Target, a bacterial ABM domain-containing protein: MSITVNLYYSGINGNARKFAEEMENSGTAAAIRNEDGNEKYEYFFPMNDPETVLLIDSWRDQNAIDAHHASPMMTTIAHLRNKYDLHMKVERYVSDTVEVPSSDVKFIRE

Starting binder, an antibody Fv: VH: QVQLQESGPGLVKPSQTLSLTCSFSGFSVSPDGAAYGWIRQPSGKGLEWLAHIYAGDSAVYNPSLKSRLTISKDTSKNQVSLKITSVTAADTAVYFCARLDNYDDNFDSWGQGTLVTVSS VL: DIQMTQSTSSLSASVGDRVTITCRASQSIIVGLNWYQQKPGKAVKLLIYWASYLESGVPSRFSGSGSGTDYTLTISSLQQEDFATYFCQQPYDGPYTFGQGTKLEIK

Modelled complex:
């Protein structure tokens, strides 16, 4: 079962956006996307909260997350969070199904 | 909020295997995605990290003790266990279990500890 | 291994004093350092993480500072309940290591 983690980073003075930009510009985000079992690692901006950045972070299974958490990559991420003085809220989800319900197929444009 | 309680044998003879159990209450041991581990303190001495186990059962061990340690998790019982083989007097300590925050790398919840004495 | 040294093993102080406890790492710690409080027969309590962030529920008289190899824990006005042993701990590289502890005693 895929696992998706929503990480909400918040700060002041645009620091959450600077953090996300450095994660992308340093190649750190790209390196995480190349880790075995990573399925998504994307930053999003809430429309009505300029001081928050959402990371949608999806993995094939818990073993893939365990490997990520045990890697030196976590030290790099923690350093950047500290550099930008960010607070983090974590929400965790397990996928219900990998298939689109038949009732929803008619709304999907490919 | 996770509440942690250690359980152990109190007394173990040299050369035997020491088995410790950490029991969780208020919350299930796996659903929070956190890691859980063991730290010990010999009498009058400092703290020594032993091992921790991630939510997917991947384990990390203190390299100086790795050959003697096994950490495991039983989600159905809300338990994390540690075994230490071939114990000596040097393994006499108070043993703590603790929750490791994967994102901030700190032990943010601890049990009250259980004393284990290795003696003939 | 990164060794953590608390040069003072015991420190005497009075209620109301400003107290500083120091910790030195044998090499630079990128992510910062944690501070814990231990009282006999009690669960160990996280006070400070990443050198300077206060754990939820910890009184504001506790503060942390430092970077690289040199770190301090400060209690701005010592209270009766603050007499305990304080440990620093590095989370940067395994094995995760603790300082030897500084026991804060009533004068």
């Amino acid at each position: 079962m895929s696992i998706t983690v929503n990480l909400y980073y918040s700060g002041i003075n645009g620091n959450a956006r600077k953090f996300a930009e450095e994660m992308e510009n340093s190649g750190t985000a790209a390196a995480i996307r190349n880790e075995d079992g990573n399925e998504k690692y994307e930053y999003f901006f809430p429309m009505n909260d300029p001081e928050t950045v959402l990371l949608i972070d999806s993995w094939r299974d818990q073993n893939a997350i365990d490997a990520h958490h045990a890697s030196p990559m976590m030290t790099t991420i923690a350093h950047l969070r500290n550099k930008y003085d960010l607070h983090m809220k974590v929400e965790r989800y397990v996928s219900d199904t990998v298939e689109v319900p038949s009732s929803d197929v008619k709304f999907i444009r490919e | 909020q996770v509440q942690l309680q250690e359980s152990g044998p109190g007394l173990v003879k040299p050369s035997q295997t020491l088995s410790l159990t950490c029991s969780f209450s208020g919350f299930s041991v796996s659903p929070d995605g956190a890691a859980y581990g063991w730290i010990r303190q010999p009498s009058g001495k400092g703290l020594e990290w032993l091992a921790h186990i991630y939510a997917g059962d991947s384990a990390v061990y203190n390299p100086s003790l790795k050959s003697r340690l096994t950490i495991s998790k039983d989600t159905s019982k809300n338990q994390v266990s540690l075994k230490i083989t071939s114990v000596t007097a040097a393994d006499t300590a108070v043993y703590f279990c603790a929750r490791l925050d994967n994102y901030d790398d700190n032990f943010d919840s601890w049990g009250q500890g259980t004393l284990v004495t290795v003696s003939s | 291994d990164i060794q953590m040294t608390q040069s003072t093993s015991s420190l005497s102080a009075s209620v109301g004093d400003r107290v500083t406890i120091t910790c030195r790492a044998s090499q630079s710690i990128i992510v910062g350092l944690n501070w814990y409080q231990q009282k006999p027969g009690k669960a160990v309590k996280l006070l400070i993480y990443w050198a300077s962030y206060l754990e939820s529920g910890v009184p504001s008289r506790f503060s942390g500072s430092g970077s690289g190899t040199d770190y301090t824990l400060t209690i701005s006005s010592l209270q009766q309940e603050d007499f305990a042993t304080y440990f620093c701990q590095q989370p940067y590289d395994g094995p995760y290591t603790f300082g030897q502890g500084t026991k804060l005693e009533i004068k």

The site spans the target's helical stretch from Q62 to N82 and strand residues including L7, M88, V90 and R92. Binder residues carry the prefix H: (heavy chain) or L: (light chain), and target residues have none. Numbering is sequential along each chain. No experiment stands behind the structures or binding outcomes here; both are computed predictions. Each design modifies the parent sequence, meaning the best one so far.

## Design 1

Problem: H:Y103 rests against L7, M88 and V90 and makes a backbone hydrogen bond to R81. Does H:Y103I favour or disfavour binding?

Solution: It strongly disfavours predicted binding, and the parent sequence stays. No reliable pose emerges, but isoleucine probably cannot fill this hydrophobic patch as an aromatic ring does.

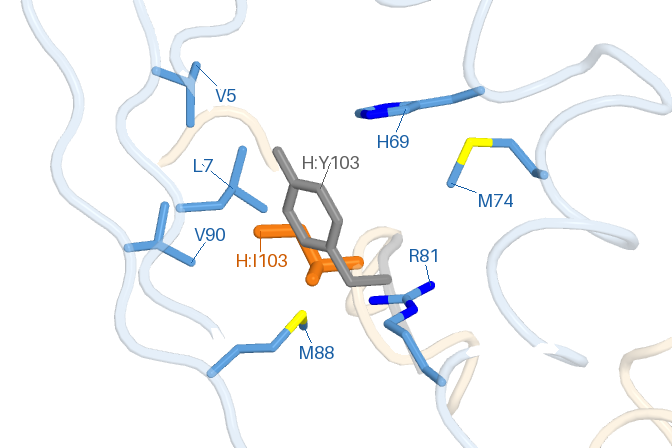
H:Y103I, with the old side chain gray, the new one orange, and target residues including L7, M88 and V90 blue. These views use one predicted model apiece and draw its polar contacts as dashes; the text goes by what most predictions agree on, which may be fewer bonds.

## Design 2

Problem: H:A55 touches Q62, and the H:G56 backbone hydrogen-bonds to D66. Does H:A55H/H:G56H affect binding?

Solution: It seems to: predicted binding weakens sharply, and the pair is dropped. The binder cannot be placed confidently. Histidines may crowd this turn against the helix, though either could be responsible.

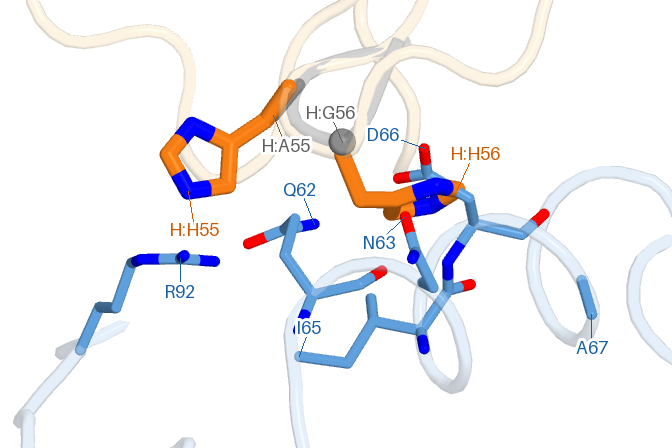
H:A55H/H:G56H laid onto the parent pose, near Q62, N63 and D66.

## Design 3

Problem: L:Y53 lies against D85 and hydrogen-bonds to it. Does L:Y53A compromise binding?

Solution: No, modelled binding is intact, and with no gain the parent sequence stays. Alanine makes no lasting contact, which suggests that the D85 interaction is dispensable.

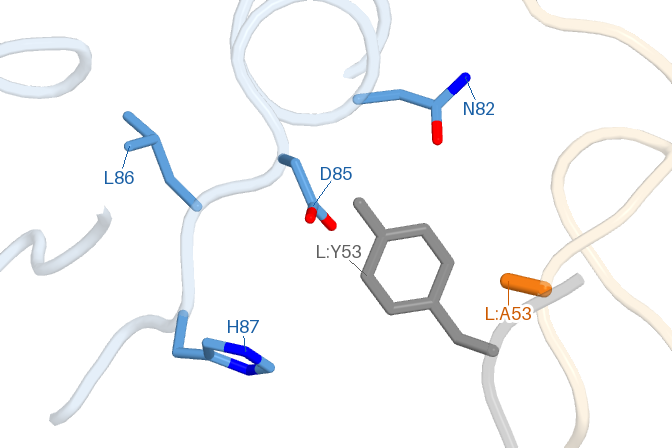
L:Y53A beside N82 and D85.

## Design 4

Problem: H:N102 touches and hydrogen-bonds to H69, as L:Y53 does to D85. Would the H:N102Y/L:Y53Q variant lose grip on the target?

Solution: No, its predicted grip stays about the same, and neither substitution is kept. H:Y102 leans on H69 without the hydrogen bond, L:Q53 bonds to N82, and H:Y103 gains M74. The gains and losses may cancel.

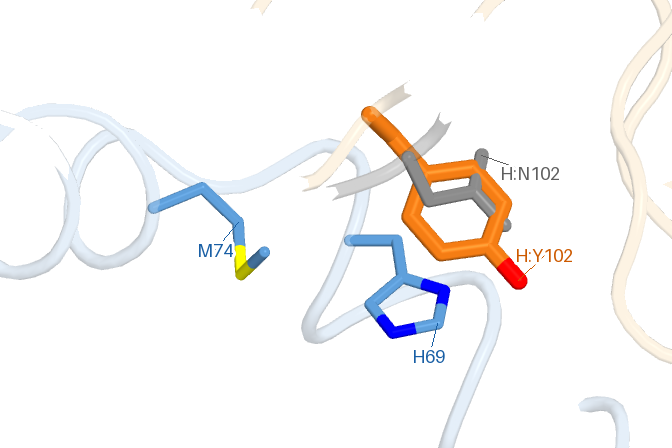
H:N102Y with H69 and M74.

## Design 5

Problem: H:G56 makes a backbone hydrogen bond to D66, and L:Y92 contacts T75. Is H:G56H/L:Y92Q harmful or helpful to the complex?

Solution: Very harmful, by prediction, so it is discarded. There is no dependable pose to inspect. H:G56H is shared with design 2, which casts suspicion on it without clearing L:Y92Q.

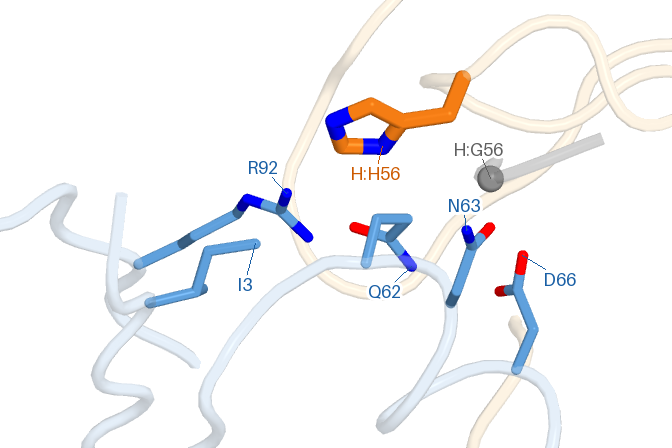
H:G56H near Q62, N63 and D66.

## Design 6

Problem: L:V31 sits against T75, A78 and H79. Does L:V31D favour or disfavour binding?

Solution: It favours predicted binding and enters the parent sequence. The aspartate has no stable contact, while L:W50 trades R81 for H79 and L:Y53 settles against N82. A polar residue may suit this edge better, but the contacts do not clearly explain the gain.

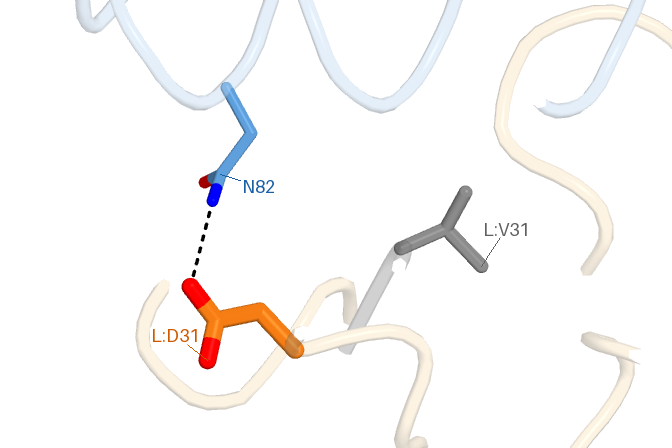
L:V31D near N82, with the old binder laid onto the new pose.

## Design 7

Problem: L:I30 leans on H79. Does L:I30H affect binding?

Solution: It doesn't appear to in the prediction, and isoleucine stays. Histidine only grazes H79, so close packing here probably contributes little.

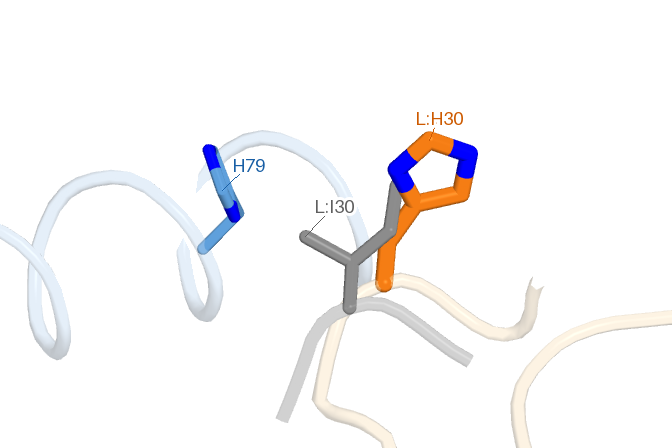
L:I30H beside H79.

## Design 8

Problem: H:G56 and H:S58 make backbone hydrogen bonds to D66, and the serine adds packing and a side-chain bond. Does H:G56D/H:S58L compromise binding?

Solution: Yes, predicted binding is compromised, and the parent sequence stands. The pose is uncertain. Aspartate may repel D66, and leucine has no hydroxyl to offer it.

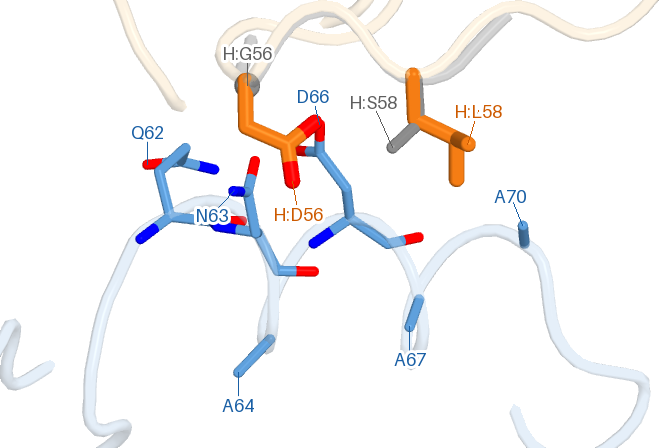
H:G56D/H:S58L laid onto the parent pose, near N63, D66 and A67.

## Design 9

Problem: H:G56 and H:S58 still hold D66 through hydrogen bonds. Would the H:G56N/H:S58R variant lose grip?

Solution: Yes, its grip is expected to loosen greatly, and it is set aside. No trustworthy pose results. Arginine complements D66 in charge, so the outcome suggests that fit in this turn matters more than charge alone.

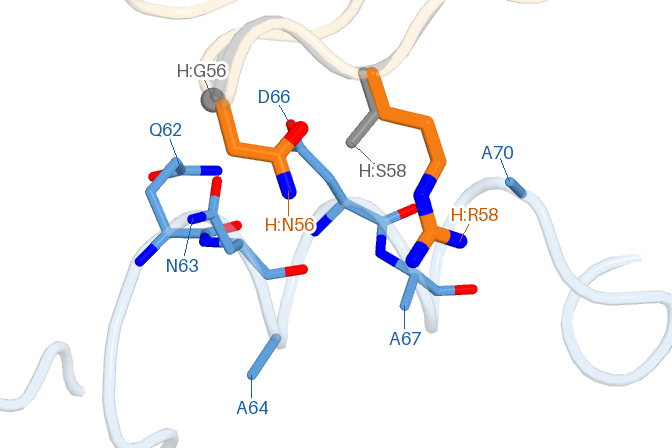
H:G56N/H:S58R laid onto the parent pose, near N63, D66 and A70.

## Design 10

Problem: H:G56 bonds to D66 through its backbone, while H:N102 touches and bonds to H69. Is H:G56S/H:N102Y harmful or helpful?

Solution: Harmful in the model, so it is not kept. H:S56 hydrogen-bonds to N63 and D66, and H:Y102 engages I65, D66 and H69. However, H:D57 and H:S58 lose their hydrogen bonds to D66. The new contacts apparently fail to repay the disruption of that network.

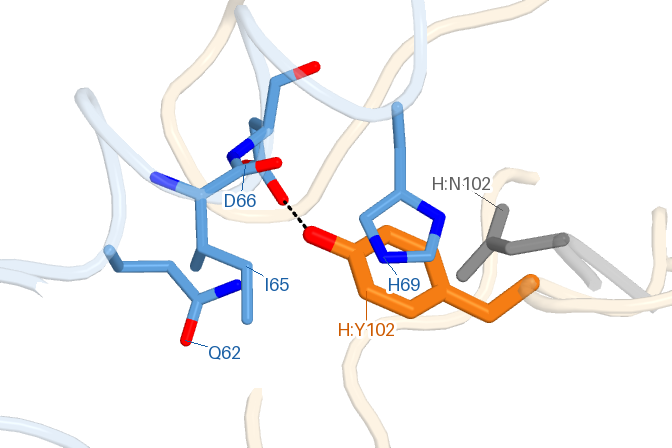
H:N102Y with I65, D66 and H69.

## Design 11

Problem: H:D32 only brushes R92. Does H:D32W favour or disfavour binding?

Solution: It favours computed binding and is carried forward. Tryptophan lies against R92, although H:Y103 loses contact with L7. A broad ring against arginine probably offers more than an opposite charge that scarcely reaches it.

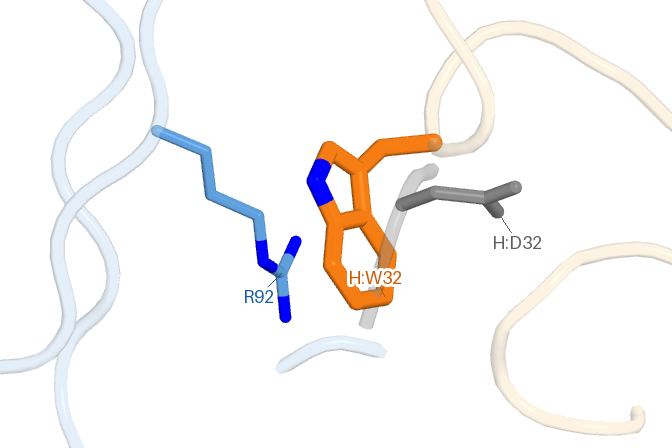
H:D32W beside R92.

## Design 12

Problem: H:S58 touches D66 and bonds to it through backbone and side chain, while H:D105 hardly reaches T75. Does H:S58T/H:D105L affect binding?

Solution: It seems to: predicted binding improves greatly, and both substitutions join the parent sequence. Threonine preserves the D66 contacts, leucine packs against M74 and T75, and H:D57 gains packing and hydrogen bonds with N63. Leucine plausibly suits the methionine better than a carboxylate does, and threonine may steady the turn, but their contributions cannot be separated.

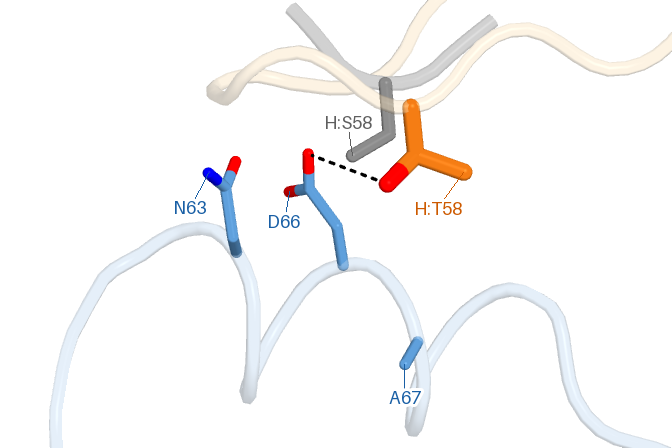
H:S58T with N63, D66 and A67.

## Design 13

Problem: H:W32 contacts R92, while H:Y103 covers L7, M74, M88 and V90 and makes a backbone bond to R81. Does H:W32Q/H:Y103P compromise binding?

Solution: Yes, modelled binding is severely compromised, and the parent sequence stays. H:Q32 touches H69 instead of R92. H:P103 contacts only R81 and M88, without the backbone bond, and H:D57 lets go of N63. Lost aromatic packing is a likely cause, though neither substitution is tested alone.

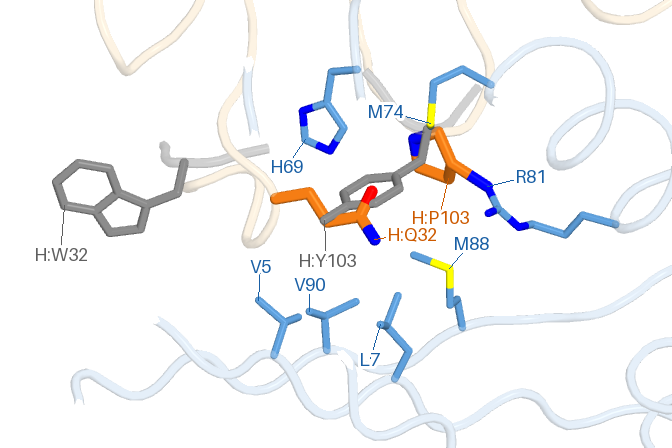
H:W32Q/H:Y103P with H69, R81, M88 and V90.

## Design 14

Problem: L:G94 has no persistent target contact. Would the L:G94K variant lose grip?

Solution: No, its expected grip is about the same, and glycine stays. Lysine hydrogen-bonds to the A70 backbone, but H:D57 loses its N63 contacts, perhaps offsetting that gain.

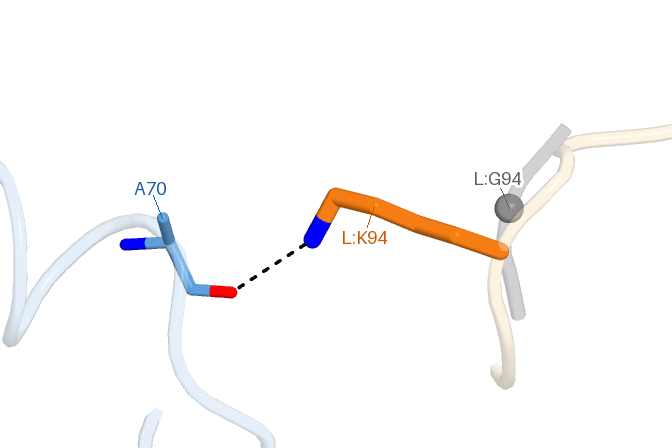
L:G94K beside A70.

## Design 15

Problem: L:W50 rests on A78, H79 and N82. Is L:W50F harmful or helpful?

Solution: Neither; it is predicted to be roughly neutral, and tryptophan stays. Phenylalanine keeps those contacts and adds T75, while H:D57 releases N63. The smaller ring seems sufficient for this helix face.

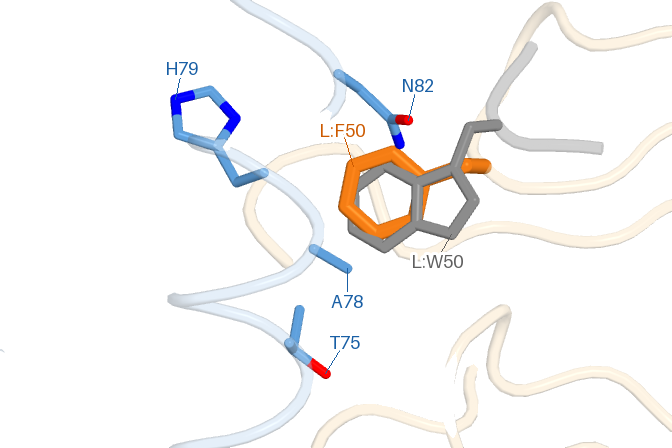
L:W50F with T75, A78, H79 and N82.

## Design 16

Problem: H:G33 grazes H69, while L:Y53 touches N82 and hydrogen-bonds to its backbone and to D85. Does H:G33A/L:Y53N favour or disfavour binding?

Solution: It favours predicted binding, and both substitutions are kept. H:A33 still only grazes H69, and L:N53 hydrogen-bonds to N82. Elsewhere, H:W32 gains a backbone bond to Q62, and L:D31 touches and bonds to H79. The benefit may come from better-seated neighbours, with neither substitution singled out.

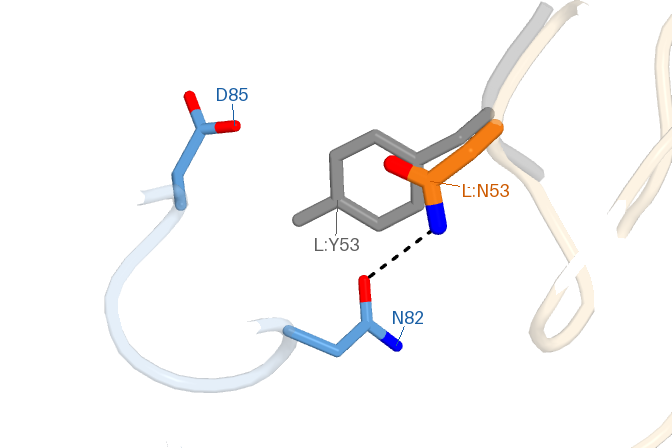
L:Y53N with N82 and D85.

## Design 17

Problem: H:Y103 lies against L7, M74, M88 and V90, with a backbone bond to R81. Does H:Y103F affect binding?

Solution: It doesn't appear to: computed binding is similar, and tyrosine stays. Phenylalanine keeps all these contacts except M74. Together with design 1, this suggests that the ring matters much more than the hydroxyl.

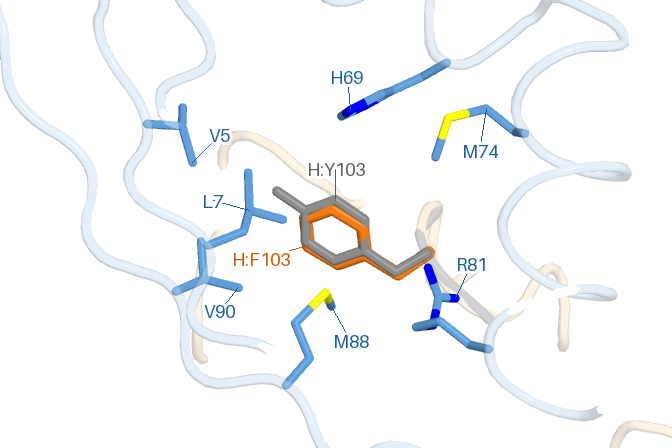
H:Y103F with L7, M74, R81, M88 and V90.

## The resulting sequence

Design 16 ranks best overall, with predicted binding far better than the start and a confidently modelled interface. It carries H:D32W/H:G33A/H:S58T/H:D105L and L:V31D/L:Y53N.

Its sequence: VH: QVQLQESGPGLVKPSQTLSLTCSFSGFSVSPWAAAYGWIRQPSGKGLEWLAHIYAGDTAVYNPSLKSRLTISKDTSKNQVSLKITSVTAADTAVYFCARLDNYDLNFDSWGQGTLVTVSS VL: DIQMTQSTSSLSASVGDRVTITCRASQSIIDGLNWYQQKPGKAVKLLIYWASNLESGVPSRFSGSGSGTDYTLTISSLQQEDFATYFCQQPYDGPYTFGQGTKLEIK

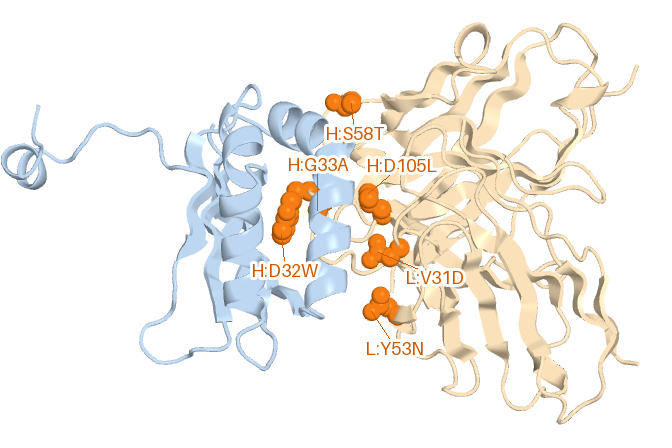
The whole final complex, with the target pale blue, the binder pale orange, and side chains that differ from the start as orange spheres.

## What does this target want from a binder?

The predictions favour an aromatic ring at H:103, tyrosine or phenylalanine, against L7, M88 and V90. They also favour a compact turn that hydrogen-bonds to D66, with glycine at H:56 and a small hydroxyl side chain at H:58. Tryptophan at H:32 suits R92 better than aspartate does, and leucine at H:105, over M74 and T75, is strongly favoured together with H:T58. H:Y54 on the helix and the H:D104 salt bridge to R81 also belong to the modelled interface, though neither is varied.

On the light chain, the predictions favour aspartate over valine at L:31 and accept tryptophan or phenylalanine at L:50. Asparagine at L:53 is favoured in company with H:A33, while L:30, L:53 and L:94 each tolerate the single substitution tried.

The predictions argue against removing the ring at H:103 or disturbing the D66 network, even in exchange for new contacts. Every design that replaces H:G56 is predicted to bind worse, although each also carries a second substitution.